# Shaping a minibinder against a TlpA family disulfide reductase

A loop tryptophan, just ahead of a pair of closely spaced cysteines, is the landmark of this site on a TlpA family protein disulfide reductase from Gammaproteobacteria.

Target sequence: MKLLILIVFMAFWLTGCTQPGDELPGAGQWRVINYWAIWCAPCREEIPELNALDDRTELMVFAVNYDGQNGEALQAQAAEMGITFTLLEQDPGATLGVERPRVLPTTLLVNPQGAVTDTLVGPQTLESLLTVWRGRSER

Starting 65-residue minibinder: MSERDKRFLKYLKKMYPGLKLLRIEGNIFYFTYELHGIEYELEAIFFEKEDSDGLKPSHYVLRLN

In silico complex, binder last:
Amino acid sequence: MKLLILIVFMAFWLTGCTQPGDELPGAGQWRVINYWAIWCAPCREEIPELNALDDRTELMVFAVNYDGQNGEALQAQAAEMGITFTLLEQDPGATLGVERPRVLPTTLLVNPQGAVTDTLVGPQTLESLLTVWRGRSER
Amino acid sequence: MSERDKRFLKYLKKMYPGLKLLRIEGNIFYFTYELHGIEYELEAIFFEKEDSDGLKPSHYVLRLN
């Protein structure tokens, strides 16, 4: 093999070792992104409302751990909080073009095209989330 | 400490058993809380918006200090 071919293959291997993209699941659907932490009591209070929202087929609901927990620790904390919606192991904020929230709870509404249409600060209810979503979806 | 502050602190102590209040500045309550052997330094930021039942737990947010 020529030296030039080896250099190209080595460079390609080195640059190709990055992680897969952290794209938010559910492209083509409305999505709700909820930031939470184990120390956040108002997060715990709103989680039943988000569980109820997740039972709807019109939206997908995702949980993002503010402390960056992953693996078994994430699962244990989510179980302690009573979360039944999907856990993301990475913060999708970079993909969404938003900064990490400064306060909890914070909830994002994401349209089917992947744009954040609303940032909702403070605890939400099923009714408040459905009201915002219906207003954006132009019923 | 105002009567409003006393009500909010009573609620915080219910939600954060064993919290240590550090100070109150306006609507912000600075405290520490130990959970599973980890001590958190937290700020509870209360909003003065009311609903039909008065101020509720859902009217505050948390920030790490």

All structures and outcomes here are computed, not measured. Initially, binder Tyr40, Leu42, Leu62 and Leu64 gather around target Trp39, and the backbone of binder Leu62 pairs with target Leu104. Each trial makes swaps in the template, the best binder so far.

## Histidine 36 to arginine, tyrosine 40 to methionine

Predicted engagement of the target wanes sharply. Binder loop residue 36 loses its hydrogen bond to target Glu80, while residue 40, in strand 3, leaves target Trp39 and only grazes Val103. The whole binder sits differently, so neither loss can be singled out. The template stands.

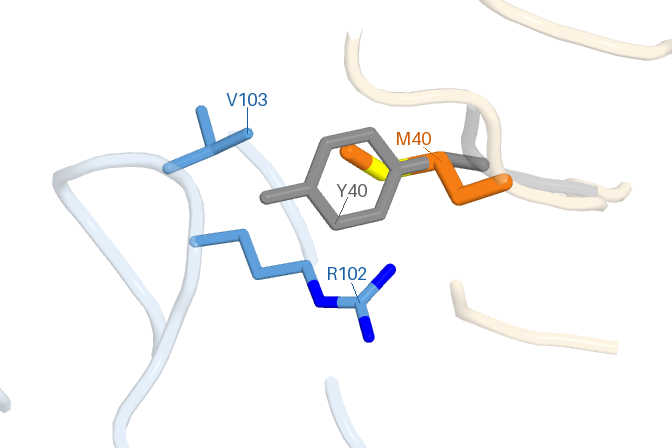
Tyrosine 40 (gray) to methionine (orange) near target Arg102 and Val103 (blue), with the old binder overlaid on the new pose. Throughout, dashed lines are the polar contacts of just the one model drawn; the text follows the consensus of the predictions, so the two can differ.

## Tyrosine 40 to methionine, serine 58 to tyrosine

When these swaps enter the template, modelled binding is greatly weakened, and both are dropped. Binder Met40 still rests on target Trp39, and position 58, in strand 4, has no stable contact before or after. Binder His36 again loses target Glu80, a possible contributor.

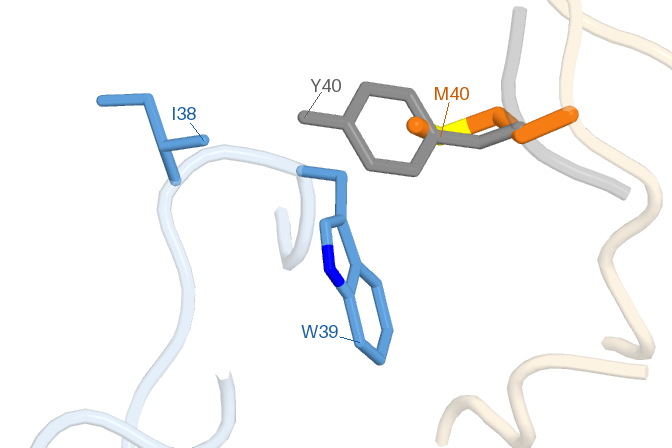
Tyrosine 40 to methionine, with target Ile38 and Trp39.

## Tyrosine 60 to glycine, leucine 62 to arginine

Consider this pair in strand 4: it helps predicted binding and is carried forward. Binder residue 60 gives up target Pro42, and residue 62 leaves target Trp39, Pro42 and Leu104 to lie against Arg102, despite their like charges.

The binder shifts so that its Val61 pairs with the backbone of target Leu104, and its Ile45 and Phe47 reach target Val103 and Gly122. This new seating may explain the gain.

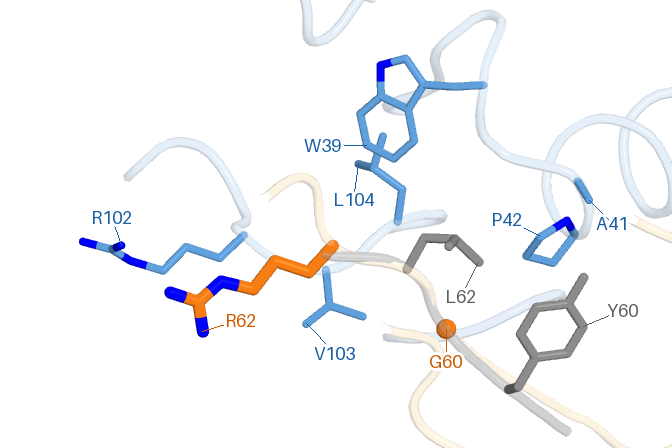
Leucine 62 to arginine and tyrosine 60 to glycine, with target Trp39, Pro42, Arg102 and Leu104.

## Methionine 15 to glutamine, lysine 56 to glutamate

With these swaps in place, the binder is expected to bind much as before, and the template stays. In its first helix, residue 15 trades packing on target Ala41 and Glu45 for a hydrogen bond to Glu45. That may offset the salt bridge to the same glutamate lost at binder position 56, in strand 4.

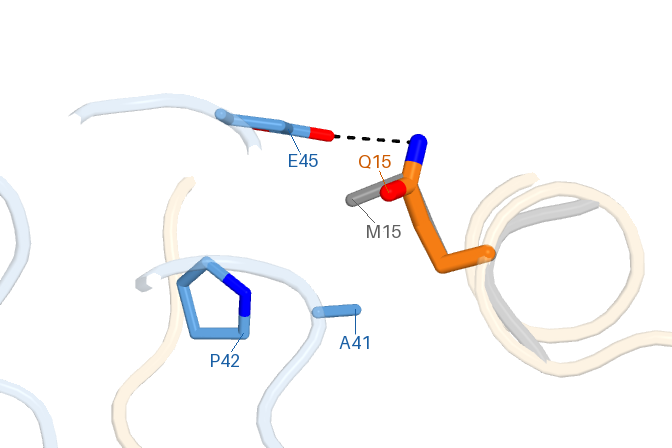
Methionine 15 to glutamine, with target Ala41, Pro42 and Glu45.

## Tyrosine 16 to phenylalanine, phenylalanine 47 to leucine

Computed engagement wanes, and the pair is discarded. Lacking a hydroxyl, binder loop residue 16 still touches target Ala41 but cannot hydrogen-bond to its backbone. Binder Leu47, in strand 3, loses target Val121 and Gly122, and binder Lys56 loses its salt bridge.

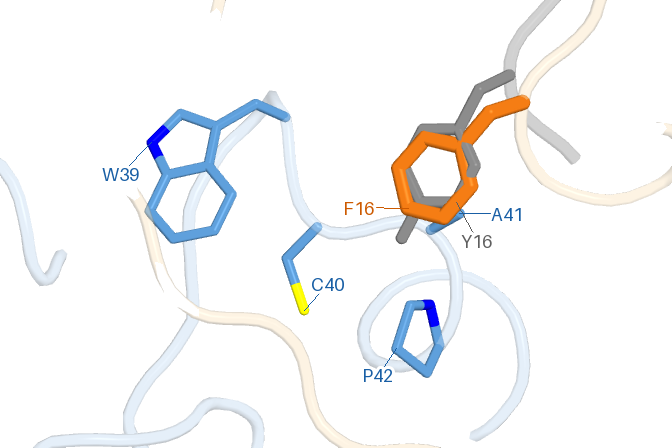
Tyrosine 16 to phenylalanine, with target Trp39 through Pro42.

## Valine 61 to isoleucine, arginine 63 to isoleucine

When strand 4 takes both isoleucines, predicted binding is much weaker, and neither is kept. Binder Ile61 retains the backbone bond to target Leu104 but no longer packs against it or Cys40. Binder Ile63 lies on target Trp39 and Tyr66, forfeiting the salt bridge to Asp67. The larger residue 61 may fit poorly, though its effect is not isolated.

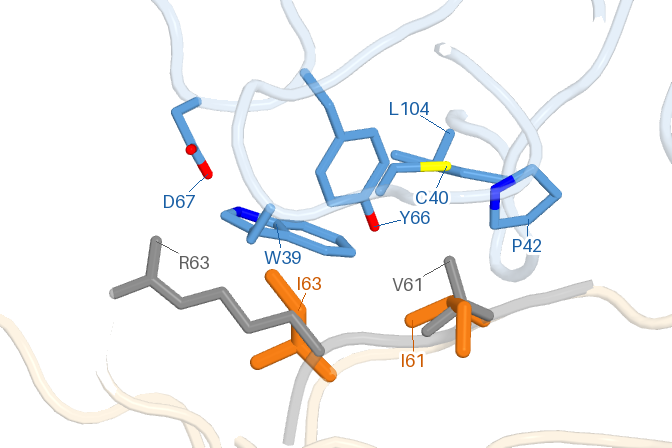
Valine 61 and arginine 63 to isoleucine, with target Trp39, Cys40, Asp67 and Leu104.

## Leucine 42 to isoleucine, histidine 59 to lysine

Take next these swaps in strands 3 and 4: they badly hurt modelled binding. In the template, which stands, Leu42 rests on target Trp39 and binder His59 on target Pro42. The variant cannot be placed reliably, so its contacts offer no explanation.

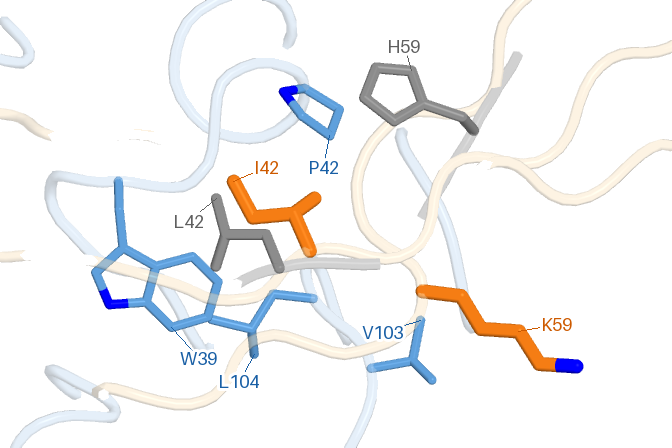
Leucine 42 to isoleucine and histidine 59 to lysine, overlaid on the earlier pose near target Trp39 and Pro42.

## Tyrosine 33 to glutamine, phenylalanine 47 to arginine

With this pair, expected binding is about the same, and the template is retained. Binder residue 33, in strand 2, loses a marginal contact with target Trp39. Binder Arg47 abandons target Val121 and Gly122 and merely brushes Pro123. The Phe47 ring thus seems dispensable, which casts suspicion on the binder's Tyr16 swap in the earlier pairing.

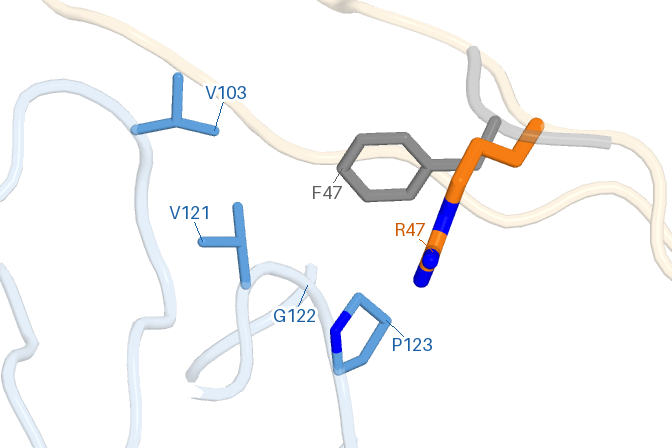
Phenylalanine 47 to arginine, with target Val121, Gly122 and Pro123.

## Histidine 59 to phenylalanine, glycine 60 to tyrosine

Predicted engagement intensifies, and this variant becomes the template. In strand 4, binder Phe59 keeps the contact with target Pro42, while the restored tyrosine now covers target Val103, Val121 and Gly122. Aromatic rings probably suit these largely nonpolar surfaces.

Binder Tyr16 and Lys49 also gain hydrogen bonds to the backbone of target Trp39 and Pro123, respectively, while binder Ile45, Phe47 and Lys56 lose contacts.

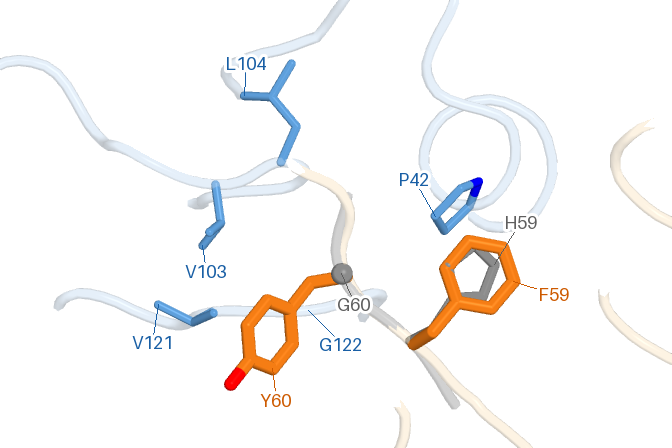
Histidine 59 to phenylalanine and glycine 60 to tyrosine, with target Pro42, Val103, Val121 and Gly122.

## Tyrosine 40 to glutamine, arginine 62 to asparagine

When these amides are introduced, computed binding is essentially unchanged, and neither is adopted. Binder Gln40 still lies against target Trp39, now joined by binder Leu35. Binder residue 62 only skims the target in either form, which may explain its tolerance.

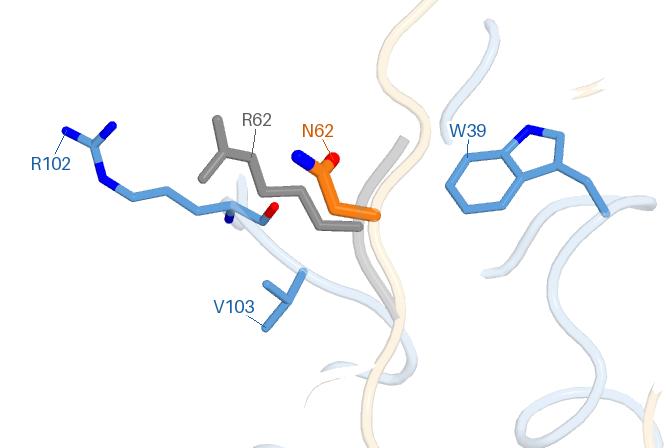
Arginine 62 to asparagine, with target Trp39, Arg102 and Val103.

## Lysine 49 to glutamate, arginine 63 to asparagine

Consider the loss of these positive charges: it hardly alters predicted binding, and the template stays. Binder residue 49, in strand 3, loses its bond to target Pro123. Binder Asn63 keeps target Trp39 but has no salt bridge to Asp67. Losing that bridge therefore seems insufficient to explain the double isoleucine result.

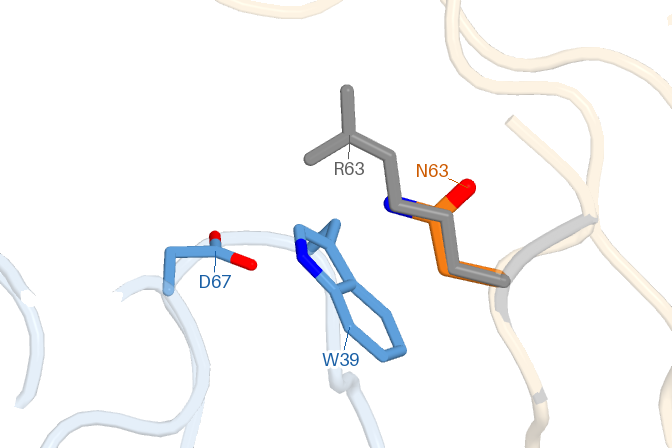
Arginine 63 to asparagine, with target Trp39 and Asp67.

## Histidine 36 to tyrosine, arginine 62 to isoleucine

With both in place, the binder is expected to bind comparably, and neither is carried forward. Its Tyr36 preserves the packing and hydrogen bond with target Glu80, as another polar ring might. Binder Ile62 settles on target Val103, while binder Tyr60 loses target Gly122.

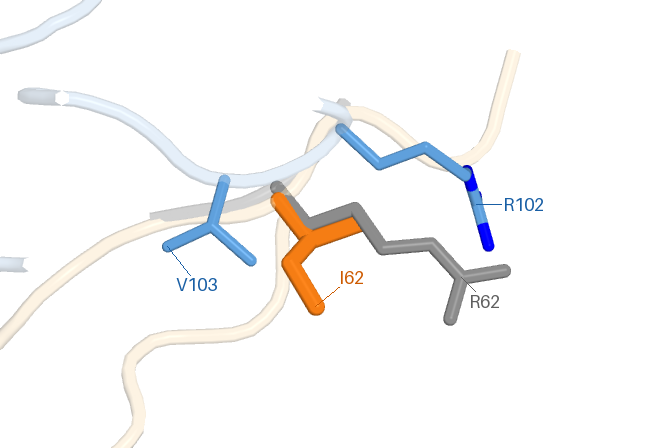
Arginine 62 to isoleucine, with target Arg102 and Val103.

## Tyrosine 40 to leucine, lysine 49 to glutamate

Modelled engagement persists much as before, as does the template. Binder Leu40, joined by Leu35, lies against target Trp39, suggesting that this template needs no ring there. The hydrogen bond to target Pro123 and the salt bridge to Asp67 again disappear without evident cost.

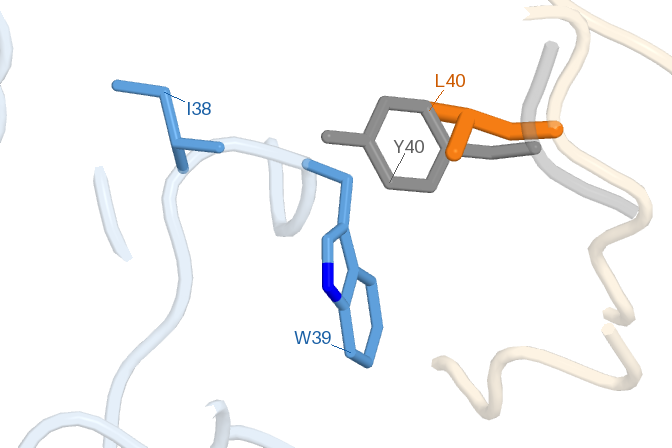
Tyrosine 40 to leucine, with target Ile38 and Trp39.

## Phenylalanine 59 to arginine, tyrosine 60 to asparagine

When these polar residues enter strand 4, predicted binding is severely weakened, and both are dropped. No dependable pose emerges. The replaced rings cover target Pro42, Val103, Val121 and Gly122 in the template, so lost nonpolar packing is a plausible cause.

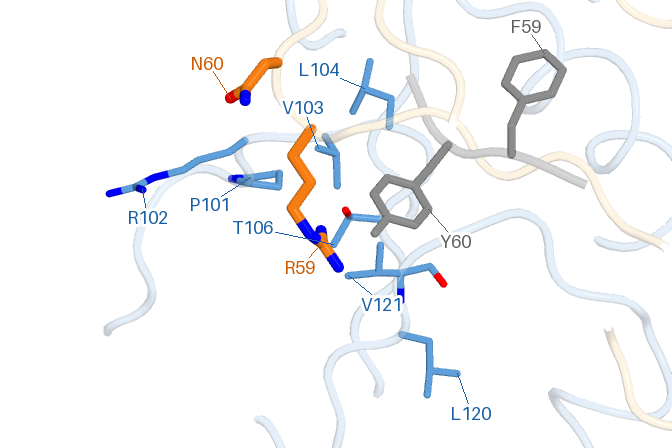
Phenylalanine 59 to arginine and tyrosine 60 to asparagine, overlaid on the earlier pose near target Val103, Leu104 and Val121.

## Tyrosine 16 to phenylalanine, leucine 42 to lysine

Turn now to this pair: it greatly hurts computed binding and is discarded. Binder Phe16 loses the hydrogen bonds to the backbone of target Trp39 and Ala41. Binder Lys42 touches target Trp39 and bonds to its backbone, but brings charge to a formerly hydrophobic contact. Either change could be responsible.

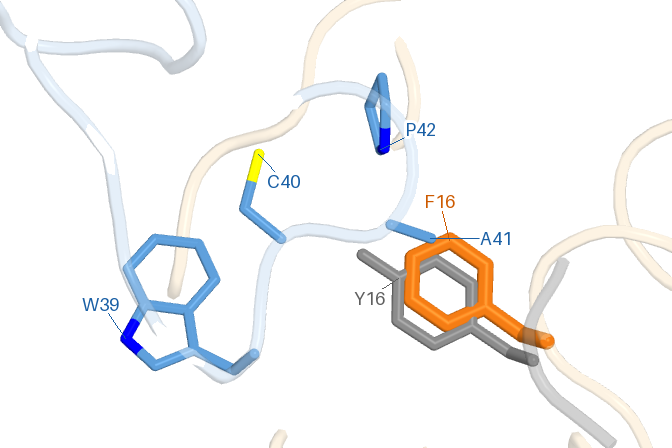
Tyrosine 16 to phenylalanine, with target Trp39, Cys40, Ala41 and Pro42.

## Tyrosine 60 to leucine, arginine 63 to lysine

With these swaps, expected binding is similar, and the template remains. Binder Leu60 still covers target Val103 and Val121, and binder Lys63 keeps both target Trp39 and the salt bridge to Asp67. Each apparently preserves enough of the original chemistry.

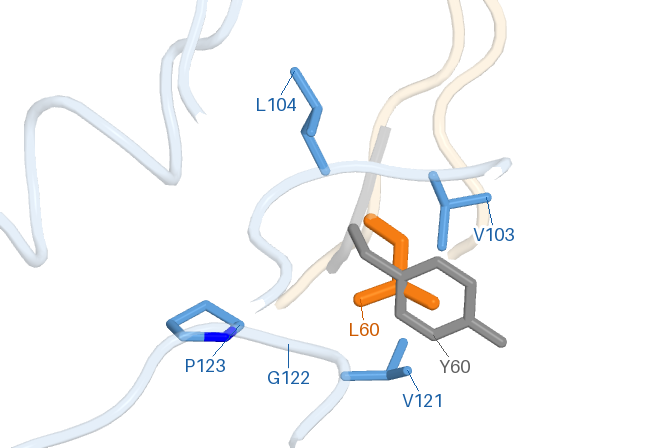
Tyrosine 60 to leucine, with target Val103, Val121 and Gly122.

## Lysine 13 to glutamate, serine 58 to asparagine

Predicted engagement holds steady, and neither swap is adopted. Binder residue 13, in the first helix, makes no lasting contact in either form. Binder Asn58 presses against target Pro123, while binder Lys49 loses its hydrogen bond there.

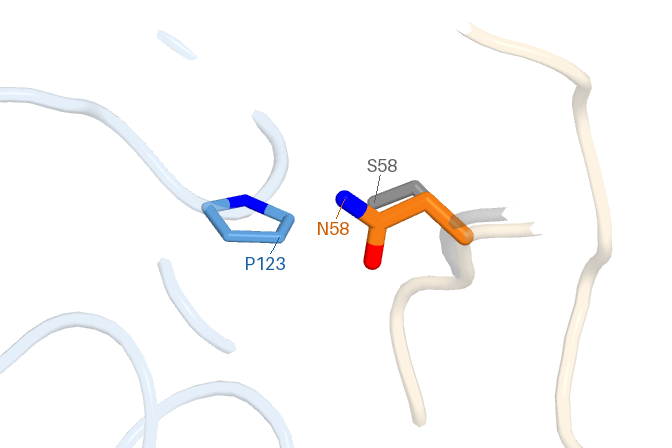
Serine 58 to asparagine, with target Pro123.

## What the target wants from a binder

The best design overall: MSERDKRFLKYLKKMYPGLKLLRIEGNIFYFTYELHGIEYELEAIFFEKEDSDGLKPSFYVRRLN

Its interface is confidently modelled, and its predicted binding is far better than at the start. It differs only by histidine 59 to phenylalanine and leucine 62 to arginine. Binder Tyr60, removed and then restored, now meets a different patch of the target.

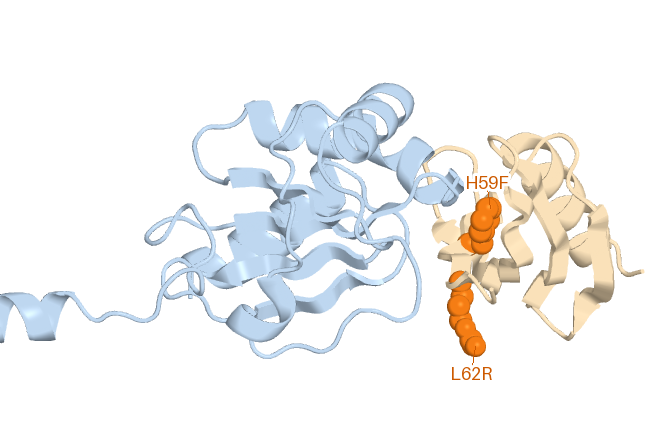
The final complex, with the target pale blue, the binder pale orange and side chains that differ from the start as orange spheres.

The predictions favor a binder strand whose Val61 pairs with the backbone of target Leu104 and nestles against Trp39, Cys40 and Pro42. Beside it they favor hydrophobic bulk: phenylalanine at 59 over target Pro42, and tyrosine or leucine at 60 over target Val103 and Val121. They also support keeping binder Leu42 on target Trp39, the hydroxyl of binder Tyr16 on the nearby backbone, and a hydrogen-bonding ring at binder position 36 facing target Glu80. In the final template, positions 40, 49, 62 and 63 accept alternatives.

Because the swaps come in pairs, these assignments remain inferences. On that basis, the predictions argue against making binder positions 59 and 60 both polar, removing the hydroxyl at 16, enlarging Val61, or placing isoleucine or lysine at 42.